# Reading an antibody interface with a dehydrogenase

The target is a dehydrogenase, or possibly one domain of it: MSDMDILAIASLSPNEREAKMGQLFQQLMPLSESEQVAALHNLIKEMAEKANDEQYKNLCLTNLKLAAALPDEELKRFLAVRMKASGELPKNLAERDLNLMQESLGEVDAQIRDKITRNMQ

The starting antibody Fv, numbered sequentially along each chain: VH: EVQLVQSGAEVKKPGESLRISCKGSGYTFTDSDIEWVRQMPGKGLEWMGDIYPGDSFITYSPSFQGHVTISADKSISTAYLQWSSLKASDTAMYYCARSSSIGLPPADYWGQGTLVTVSS VL: DIVMTQTPLSLPVTPGEPASISCKSSQSLEKLVFKPASLTWYLQKPGQSPQLLIYWVSNRASGVPDRFSGSGSGTDFTLKISRVEAEDVGVYYCQNEKNLIITFGQGTKLEIK

Predicted starting complex, target first:
Amino acid sequence: MSDMDILAIASLSPNEREAKMGQLFQQLMPLSESEQVAALHNLIKEMAEKANDEQYKNLCLTNLKLAAALPDEELKRFLAVRMKASGELPKNLAERDLNLMQESLGEVDAQIRDKITRNMQ
Amino acid sequence: EVQLVQSGAEVKKPGESLRISCKGSGYTFTDSDIEWVRQMPGKGLEWMGDIYPGDSFITYSPSFQGHVTISADKSISTAYLQWSSLKASDTAMYYCARSSSIGLPPADYWGQGTLVTVSS
Amino acid sequence: DIVMTQTPLSLPVTPGEPASISCKSSQSLEKLVFKPASLTWYLQKPGQSPQLLIYWVSNRASGVPDRFSGSGSGTDFTLKISRVEAEDVGVYYCQNEKNLIITFGQGTKLEIK
């Protein structure tokens, strides 16, 4: 999981980025909740510290697309873990992450946005 | 176990300088903000500002900007609050707290407080 | 800056009875899909540091009894204690964070009468 360079992934073509991030999802999903939070915390911290806004949004858009492909119950669990990982970041990094996630939600296809939104409850 | 341990009580005179400390343990110090909160005798809580030790990003309350300095030494997991010239009105209890900013517990662990008494 | 106004400032209660504390913000606190309303409640027991009770309006912190509940939206928020116990005495503060600035309410002193 942690051996991949998240910034390099952000710069790939959309199809290549989706494939690489899909592999990260597959590695993440069998972990315990605490292990998932720790892994995502480290990835998001690196993104928030080092990625420019374009790289960050590329990752957010791809993340939302892949997450929306999950069944509703798995998506709810992932979203809870994702929010916990972001909320445990330092204040300015958490604000950046959540702002860019929120902006990205406005830019995805309506079907993705609807799926994510109904599973955030 | 997450702990924040603050330096001991201080008795000072107006015009003196002071630096108080807050040492974090049981977590990765550079991963969370440290908040400073003042409580004057018999009064409520006032946020003074915070620091993210990972990159030394500091935010001050407008009420405290220019009146105190917040800093950290990440090599010893310690945050600092300091005055160059104390006033009698600085007499208060000062708390540090660890927090994450957006919607998770912003101050889930608090130090024990440092009482600062400034009198002539 | 957002101003957080608490009422009442003093709240004498009889043990076993409910208590309710209001917190009003000077601006509406937004709730977006990825940005929950940043409304937090703390309790400071006599002689102690503050302790977290409720975050994101209604989420109880770990170890907080379920007799504590938070609710509200927009500018109006409420902390409720369904049955006050002697250990609940102290000062309750609401808190908001917006644009990296943190603001506390004035506090509500809950005491047993």
């Amino acid at each position: 999981m942690s051996d991949m360079d998240i910034l390099a992934i952000a710069s790939l073509s959309p199809n290549e980025r989706e494939a690489k991030m899909g592999q990260l999802f597959q590695q993440l999903m069998p972990l315990s909740e605490s292990e998932q939070v720790a892994a995502l915390h480290n990835l998001i911290k690196e993104m928030a510290e080092k990625a420019n806004d374009e790289q960050y949004k590329n990752l957010c858009l791809t993340n939302l697309k892949l997450a929306a492909a999950l069944p509703d119950e798995e998506l709810k669990r992932f979203l809870a873990v994702r929010m916990k990982a972001s909320g445990e970041l330092p204040k300015n990094l958490a604000e950046r992450d959540l702002n860019l996630m929120q902006e990205s939600l406005g830019e995805v296809d309506a079907q993705i946005r609807d799926k994510i939104t109904r599973n955030m409850q | 176990e997450v702990q924040l341990v603050q330096s001991g009580a201080e008795v000072k005179k107006p015009g003196e300088s002071l630096r108080i400390s807050c040492k974090g343990s049981g977590y990765t110090f550079t991963d969370s903000d440290i908040e400073w909160v003042r409580q004057m005798p018999g009064k409520g809580l006032e946020w003074m500002g915070d620091i993210y030790p990972g990159d030394s990003f500091i935010t001050y309350s407008p009420s405290f900007q220019g009146h105190v300095t917040i800093s950290a030494d990440k090599s010893i997991s310690t945050a600092y609050l300091q005055w160059s010239s104390l006033k009698a009105s600085d007499t208060a209890m000062y708390y540090c707290a660890r927090s994450s900013s957006i919607g998770l517990p912003p101050a889930d662990y608090w130090g024990q407080g440092t009482l600062v008494t400034v009198s002539s | 800056d957002i101003v957080m106004t608490q009422t009442p400032l003093s709240l004498p209660v009889t043990p076993g009875e409910p208590a309710s504390i209001s917190c009003k913000s000077s601006q509406s606190l937004e709730k977006l899909v990825f940005k929950p309303a940043s409304l937090t409640w703390y309790l400071q027991k006599p002689g102690q540091s503050p302790q977290l009770l409720i975050y994101w309006v209604s989420n109880r912190a770990s170890g907080v009894p379920d007799r504590f509940s938070g609710s509200g939206s927009g500018t109006d928020f409420t902390l409720k204690i369904s049955r006050v116990e002697a250990e609940d005495v102290g000062v309750y503060y609401c808190q908001n964070e917006k644009n990296l600035i943190i603001t506390f309410g004035q506090g509500t002193k809950l005491e047993i009468k």

Every structure and outcome here is a computed prediction, and none has been measured in an experiment.

## The CDR3 loops and their neighbors

VH S101 hydrogen-bonds to the backbone of target K91, VH G103 has no steady partner, and VL E97 forms a salt bridge with that same lysine. Can you tell me whether VH S101Q, VH G103L and VL E97Q together lose or gain affinity?

They gain predicted affinity, and this design becomes the running best. VH L103 rests against target M83, G87 and L98, VH Q101 grazes target G87 and L89, and VL Q97 stays against the lysine without the salt bridge. The leucine's new hydrophobic contact plausibly outweighs the lost polar bonds, though no substitution is tested alone.

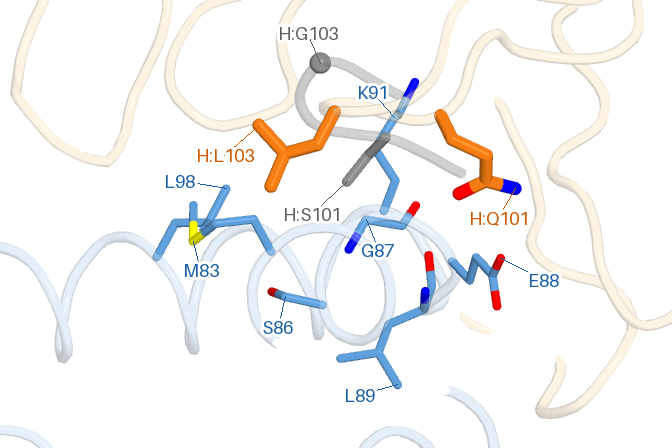
VH S101Q and G103L near target M83, G87, K91 and L98, with old side chains gray, new ones orange and target residues blue. Dashes in these pictures mark polar contacts in a single prediction; a bond that most other predictions lack is treated as absent in the text.

VH D50 forms a salt bridge with target K91. VL V33 touches target L105, T117 and M120, and its backbone bonds to target Q102. How do VH D50E and VL V33S change affinity?

They probably lower it sharply, as modelled. No reliable binding arrangement emerges, so we have no new contacts to read. A longer acid may misplace the charge, and serine may cover the largely hydrophobic patch poorly.

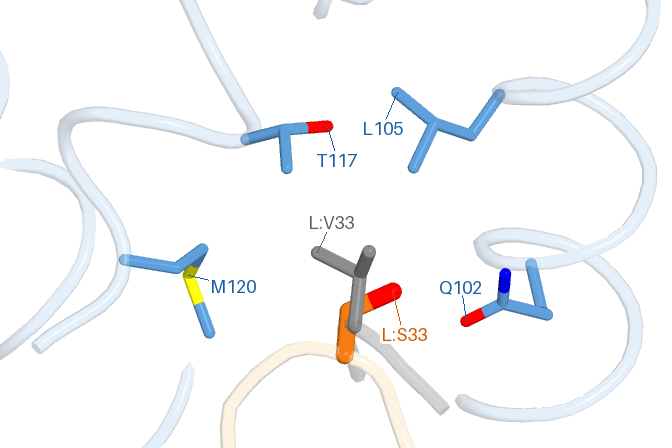
VL V33S laid onto the earlier design's pose, beside target L105, T117 and M120.

VH Y52 lies against target P90, and VH I102 against target A94, E95 and L98. If our budget covers only improved binders, does VH Y52R with VH I102Y qualify?

It doesn't; predicted binding falls steeply, and the antibody's placement becomes uncertain. Aromatic rings stack well on proline, so arginine may be a poor replacement, while tyrosine may crowd the target helix.

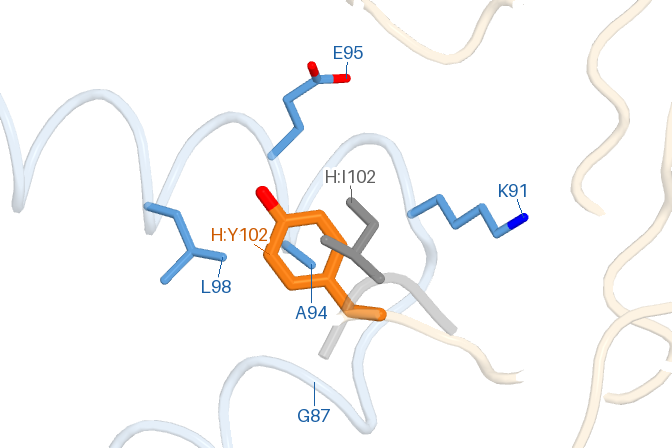
VH I102Y beside target A94, E95 and L98.

Imagine the running best with VH Y52L, VH S99V and VL L32I. The tyrosine touches target P90, the serine hydrogen-bonds to target K91, and the leucine leans on target Q102. How would affinity compare?

It is expected to be far lower, with no dependable complex. Valine lacks the hydroxyl that can bond to lysine, which is one candidate cause. Losing the aromatic ring is another.

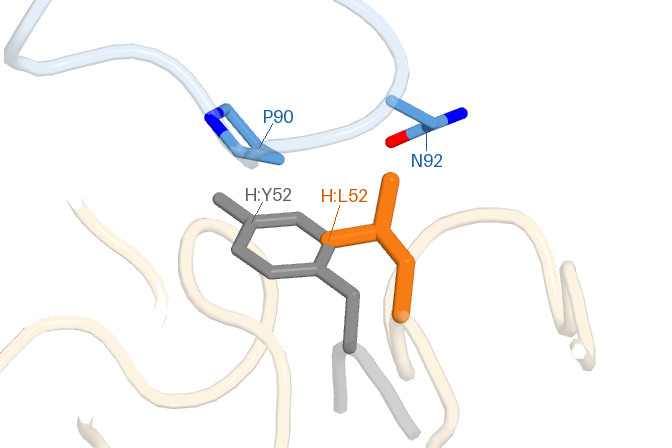
VH Y52L beside target P90 and N92.

## CDR-L1 and the VH loops

VL L32 touches target Q102, while VL F34 nestles among target M83, M101, Q102, L105, I116 and M120, with a backbone hydrogen bond to that glutamine. Are VL L32V and VL F34P tolerated without loss of affinity?

No, much of the predicted affinity is lost, and the partners have no clear fit. Proline removes the large ring and constrains the backbone, so it may both empty this hydrophobic pocket and distort the loop. The valine's share is unknown.

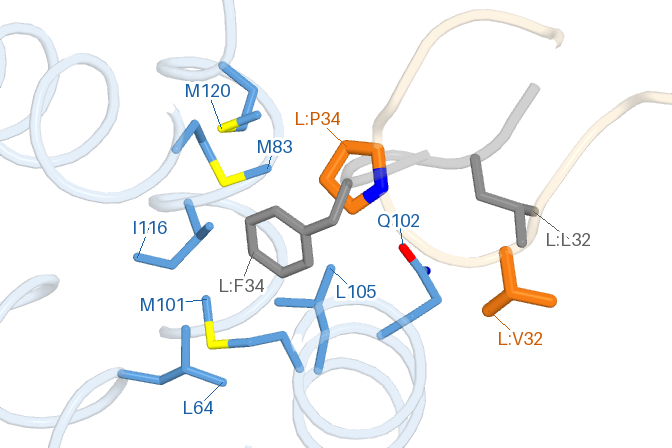
VL F34P and L32V laid onto the earlier design's pose, near target M83, Q102 and M120.

VH Y52 and F57 touch target P90 and N92, respectively, and VL V33 covers target L105, T117 and M120. Would you say that VH Y52L, VH F57Y and VL V33Y lose or gain affinity?

The prediction is a heavy loss, with contacts too uncertain to interpret. Tyrosine may be too bulky for the valine's place, although the ring at VH 52 is also missing again.

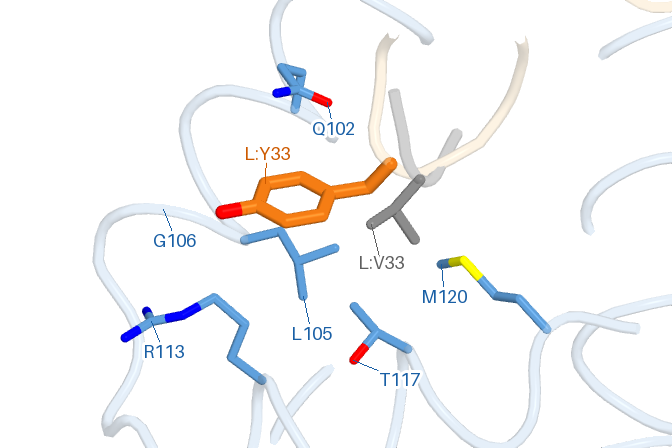
VL V33Y beside target L105, R113, T117 and M120.

VH Q101 only brushes target G87 and L89, whereas VL V33 and F34 sit against the patch around target L105 and M120. What do VH Q101L, VL V33L and VL F34T do to affinity?

They are predicted to lower it greatly, and no trustworthy pose results. Threonine is probably too small and polar to replace phenylalanine, but the leucines could contribute too.

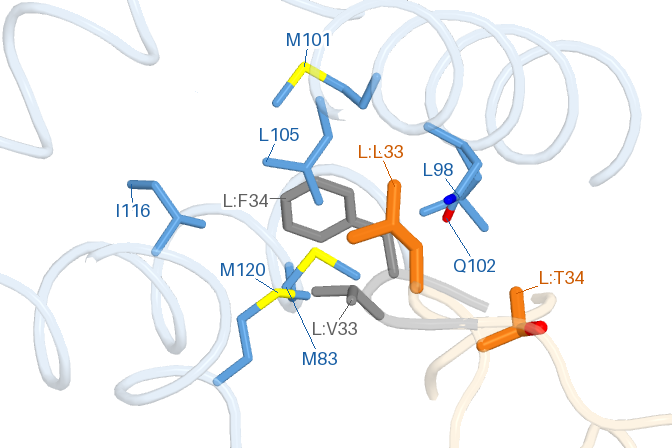
VL V33L and F34T near target M83, M101, L105 and M120.

VH D33 rests on target K91, VH Y52 on target P90, and VL N99 just reaches target E95. Does a design with VH D33G, VH Y52F and VL N99V earn a place in a budget reserved for improvements?

It doesn't; computed binding drops a long way, leaving the geometry unresolved. Phenylalanine keeps the ring, so suspicion falls more naturally on removing an acid beside the lysine, though we cannot separate the effects.

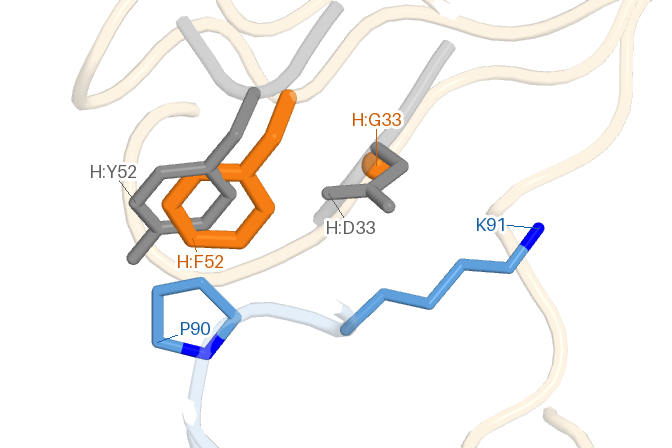
VH Y52F and D33G beside target P90 and K91.

Picture a design that differs from the running best only by VH Q101S and VL L32G. The glutamine skims target G87 and L89, and the leucine lies against target Q102. How would its affinity compare?

Predicted affinity is far higher, and this becomes the running best. The restored VH S101 now hydrogen-bonds to the backbone of target G87, while VL G32 scarcely meets target Q102. Elsewhere, VH L103 picks up target S86, VH I102 loses target E95, and VL K35 loses its hydrogen bond to target N99.

Serine may let CDR-H3 settle closer, and glycine may relax CDR-L1. The contacts alone do not explain so large a gain.

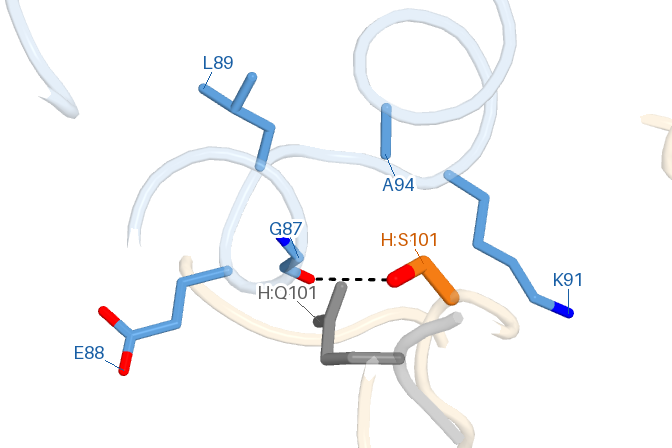
VH Q101S beside target G87, L89 and K91.

VL F34 still occupies the pocket lined by target M83, M101 and I116, and VL I102 lightly touches target K91. Can the running best take VL F34Y and VL I102V without losing affinity?

No, modelled affinity falls sharply, and the complex cannot be placed with confidence. Both substitutions look conservative, but burying a hydroxyl among hydrophobic side chains can be costly. That makes tyrosine the likelier cause without clearing the valine.

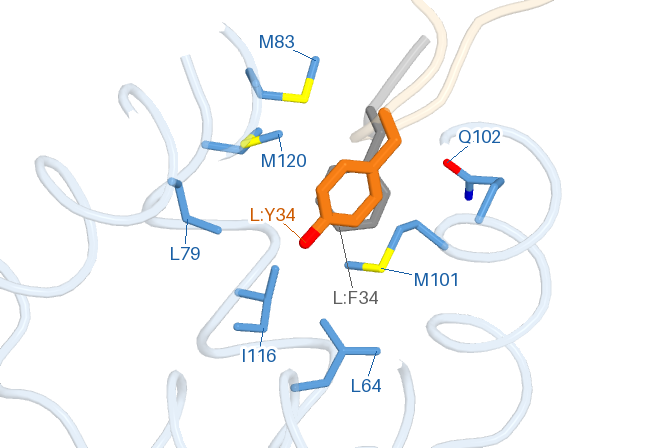
VL F34Y among target L64, L79, M83, M101 and I116.

## Around target P90 and L98

VH Y52 sits on target P90, and VH S100 makes glancing contact with target K91. Can you tell whether VH Y52W with VH S100R loses or gains affinity?

It gains predicted affinity, and both substitutions enter the running best. VH W52 keeps target P90 and also reaches target L93, while VH R100 still only grazes the lysine. The broader ring is a plausible explanation, though arginine's contribution is not tested separately.

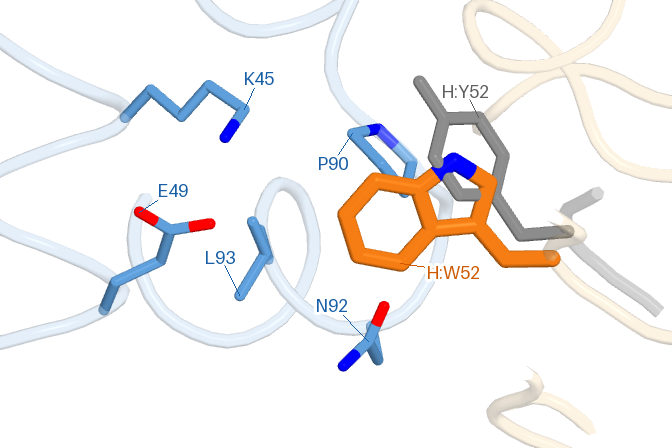
VH Y52W beside target P90, N92 and L93.

Now VH W52 covers target P90 and L93, and VL K35 lies along target L98. How do VH W52L and VL K35R change affinity?

The prediction puts it much lower, with no convincing pose. Every design with leucine at VH 52 has fared badly, which suggests a need for a ring, although other substitutions always accompany it.

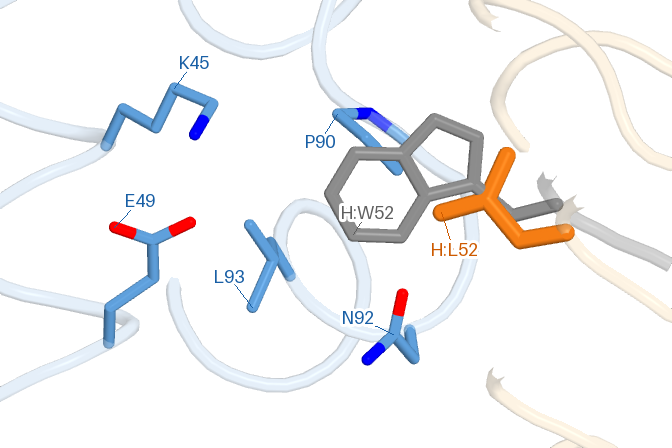
VH W52L beside target P90, N92 and L93.

Start from those same contacts, VH W52 on target P90 and L93 and VL K35 on target L98. If we pay only for tighter binding, does VH W52Y with VL K35R qualify?

It doesn't; predicted binding is far weaker, although this time there is a pose to inspect. VH Y52 keeps only target P90. VL R35 retains target L98 and adds a salt bridge to target E95 and a hydrogen bond to target N99. VH S101 gains packing against target G87, but VH D33 loses its bond to the backbone of target K91.

Exposed polar bonds compete with water, so the new ones may not repay what is lost. The size of the drop remains unexplained.

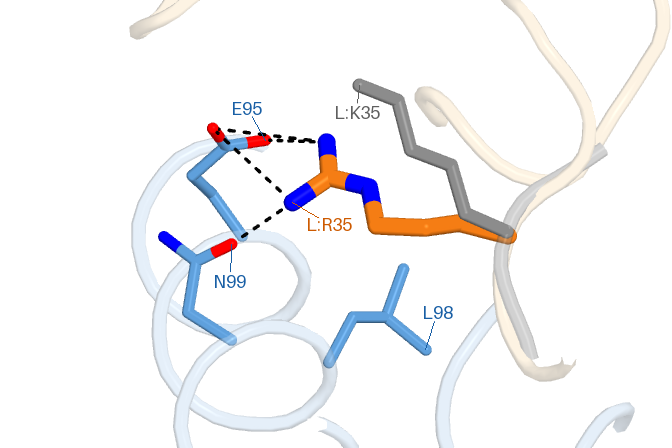
VL K35R beside target E95, L98 and N99.

## Around target M83 and K91

Suppose we make VH L104D and VL F34L. The existing VH leucine touches target G87 and E88, and the phenylalanine fills the pocket between target M83 and M120. How would affinity compare with the running best?

It is predicted to be much lower, with no settled arrangement. Aspartate may repel target E88, and leucine, though hydrophobic, may underfill the pocket.

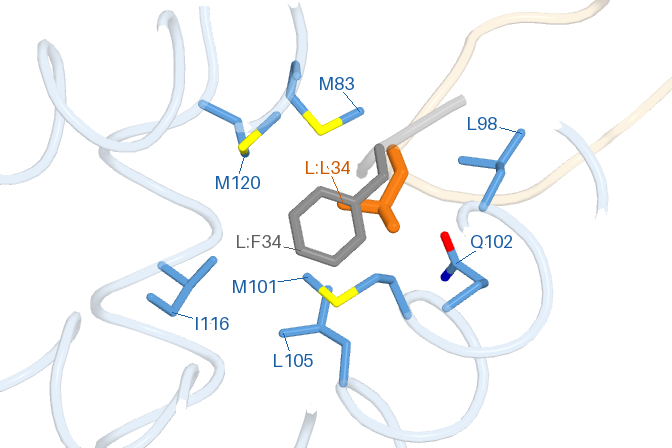
VL F34L among target M83, M101, L105, I116 and M120.

VH D33 lies against target K91 and hydrogen-bonds to its backbone, while VL G32 hardly reaches target Q102. Are VH D33L and VL G32P tolerated?

No, the expected loss of affinity is large, and the new contacts cannot be established. Leucine's side chain cannot make that hydrogen bond, and proline may forbid a loop shape that glycine allows.

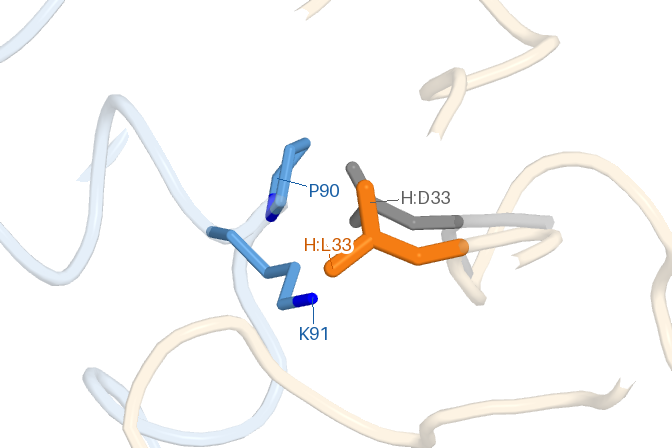
VH D33L laid onto the earlier design's pose, beside target P90 and K91.

## The whole interface

The best design overall carries VH Y52W, S100R and G103L with VL L32G and E97Q, and is predicted to bind far better than the start: VH: EVQLVQSGAEVKKPGESLRISCKGSGYTFTDSDIEWVRQMPGKGLEWMGDIWPGDSFITYSPSFQGHVTISADKSISTAYLQWSSLKASDTAMYYCARSRSILLPPADYWGQGTLVTVSS VL: DIVMTQTPLSLPVTPGEPASISCKSSQSLEKGVFKPASLTWYLQKPGQSPQLLIYWVSNRASGVPDRFSGSGSGTDFTLKISRVEAEDVGVYYCQNQKNLIITFGQGTKLEIK

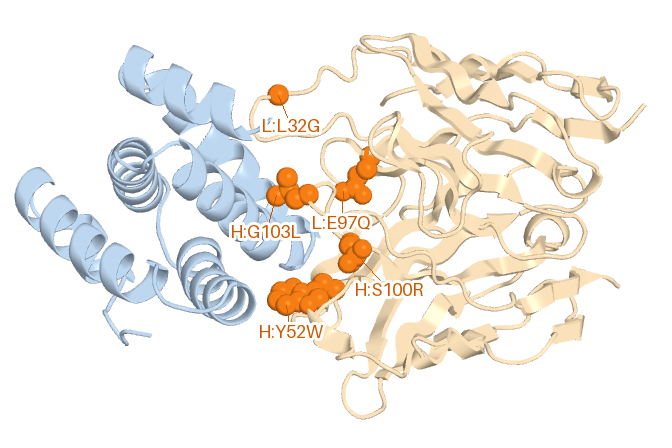
The final complex, with the target pale blue, the binder pale orange and side chains that differ from the start as orange spheres.

So what does this target want? Around target K91, the predictions favor acidic and polar partners: salt bridges from VH E35 and D50, and hydrogen bonds from VH D33, VH S99 and VL Q97. Beside it, they favor a broad aromatic ring at VH 52 over target P90 and L93, with VH F57 and VL L100 against target N92.

Along the helices, they favor hydrophobic side chains of a fitting size. VH I102, L103 and L104 cover the surface around target G87 and L98, VL V33 sits on target L105, T117 and M120, and VL F34 fills the neighboring pocket. Small residues appear to suit the flanks, with serine at VH 101 and glycine at VL 32 favored as a pair.

The predictions disfavor designs that replace VL V33 or F34, remove the ring at VH 52, disturb VH D33 or D50, put an acid beside target E88, or exchange VL K35 for arginine. Because these substitutions always come in combinations, each warning about a single position remains an inference.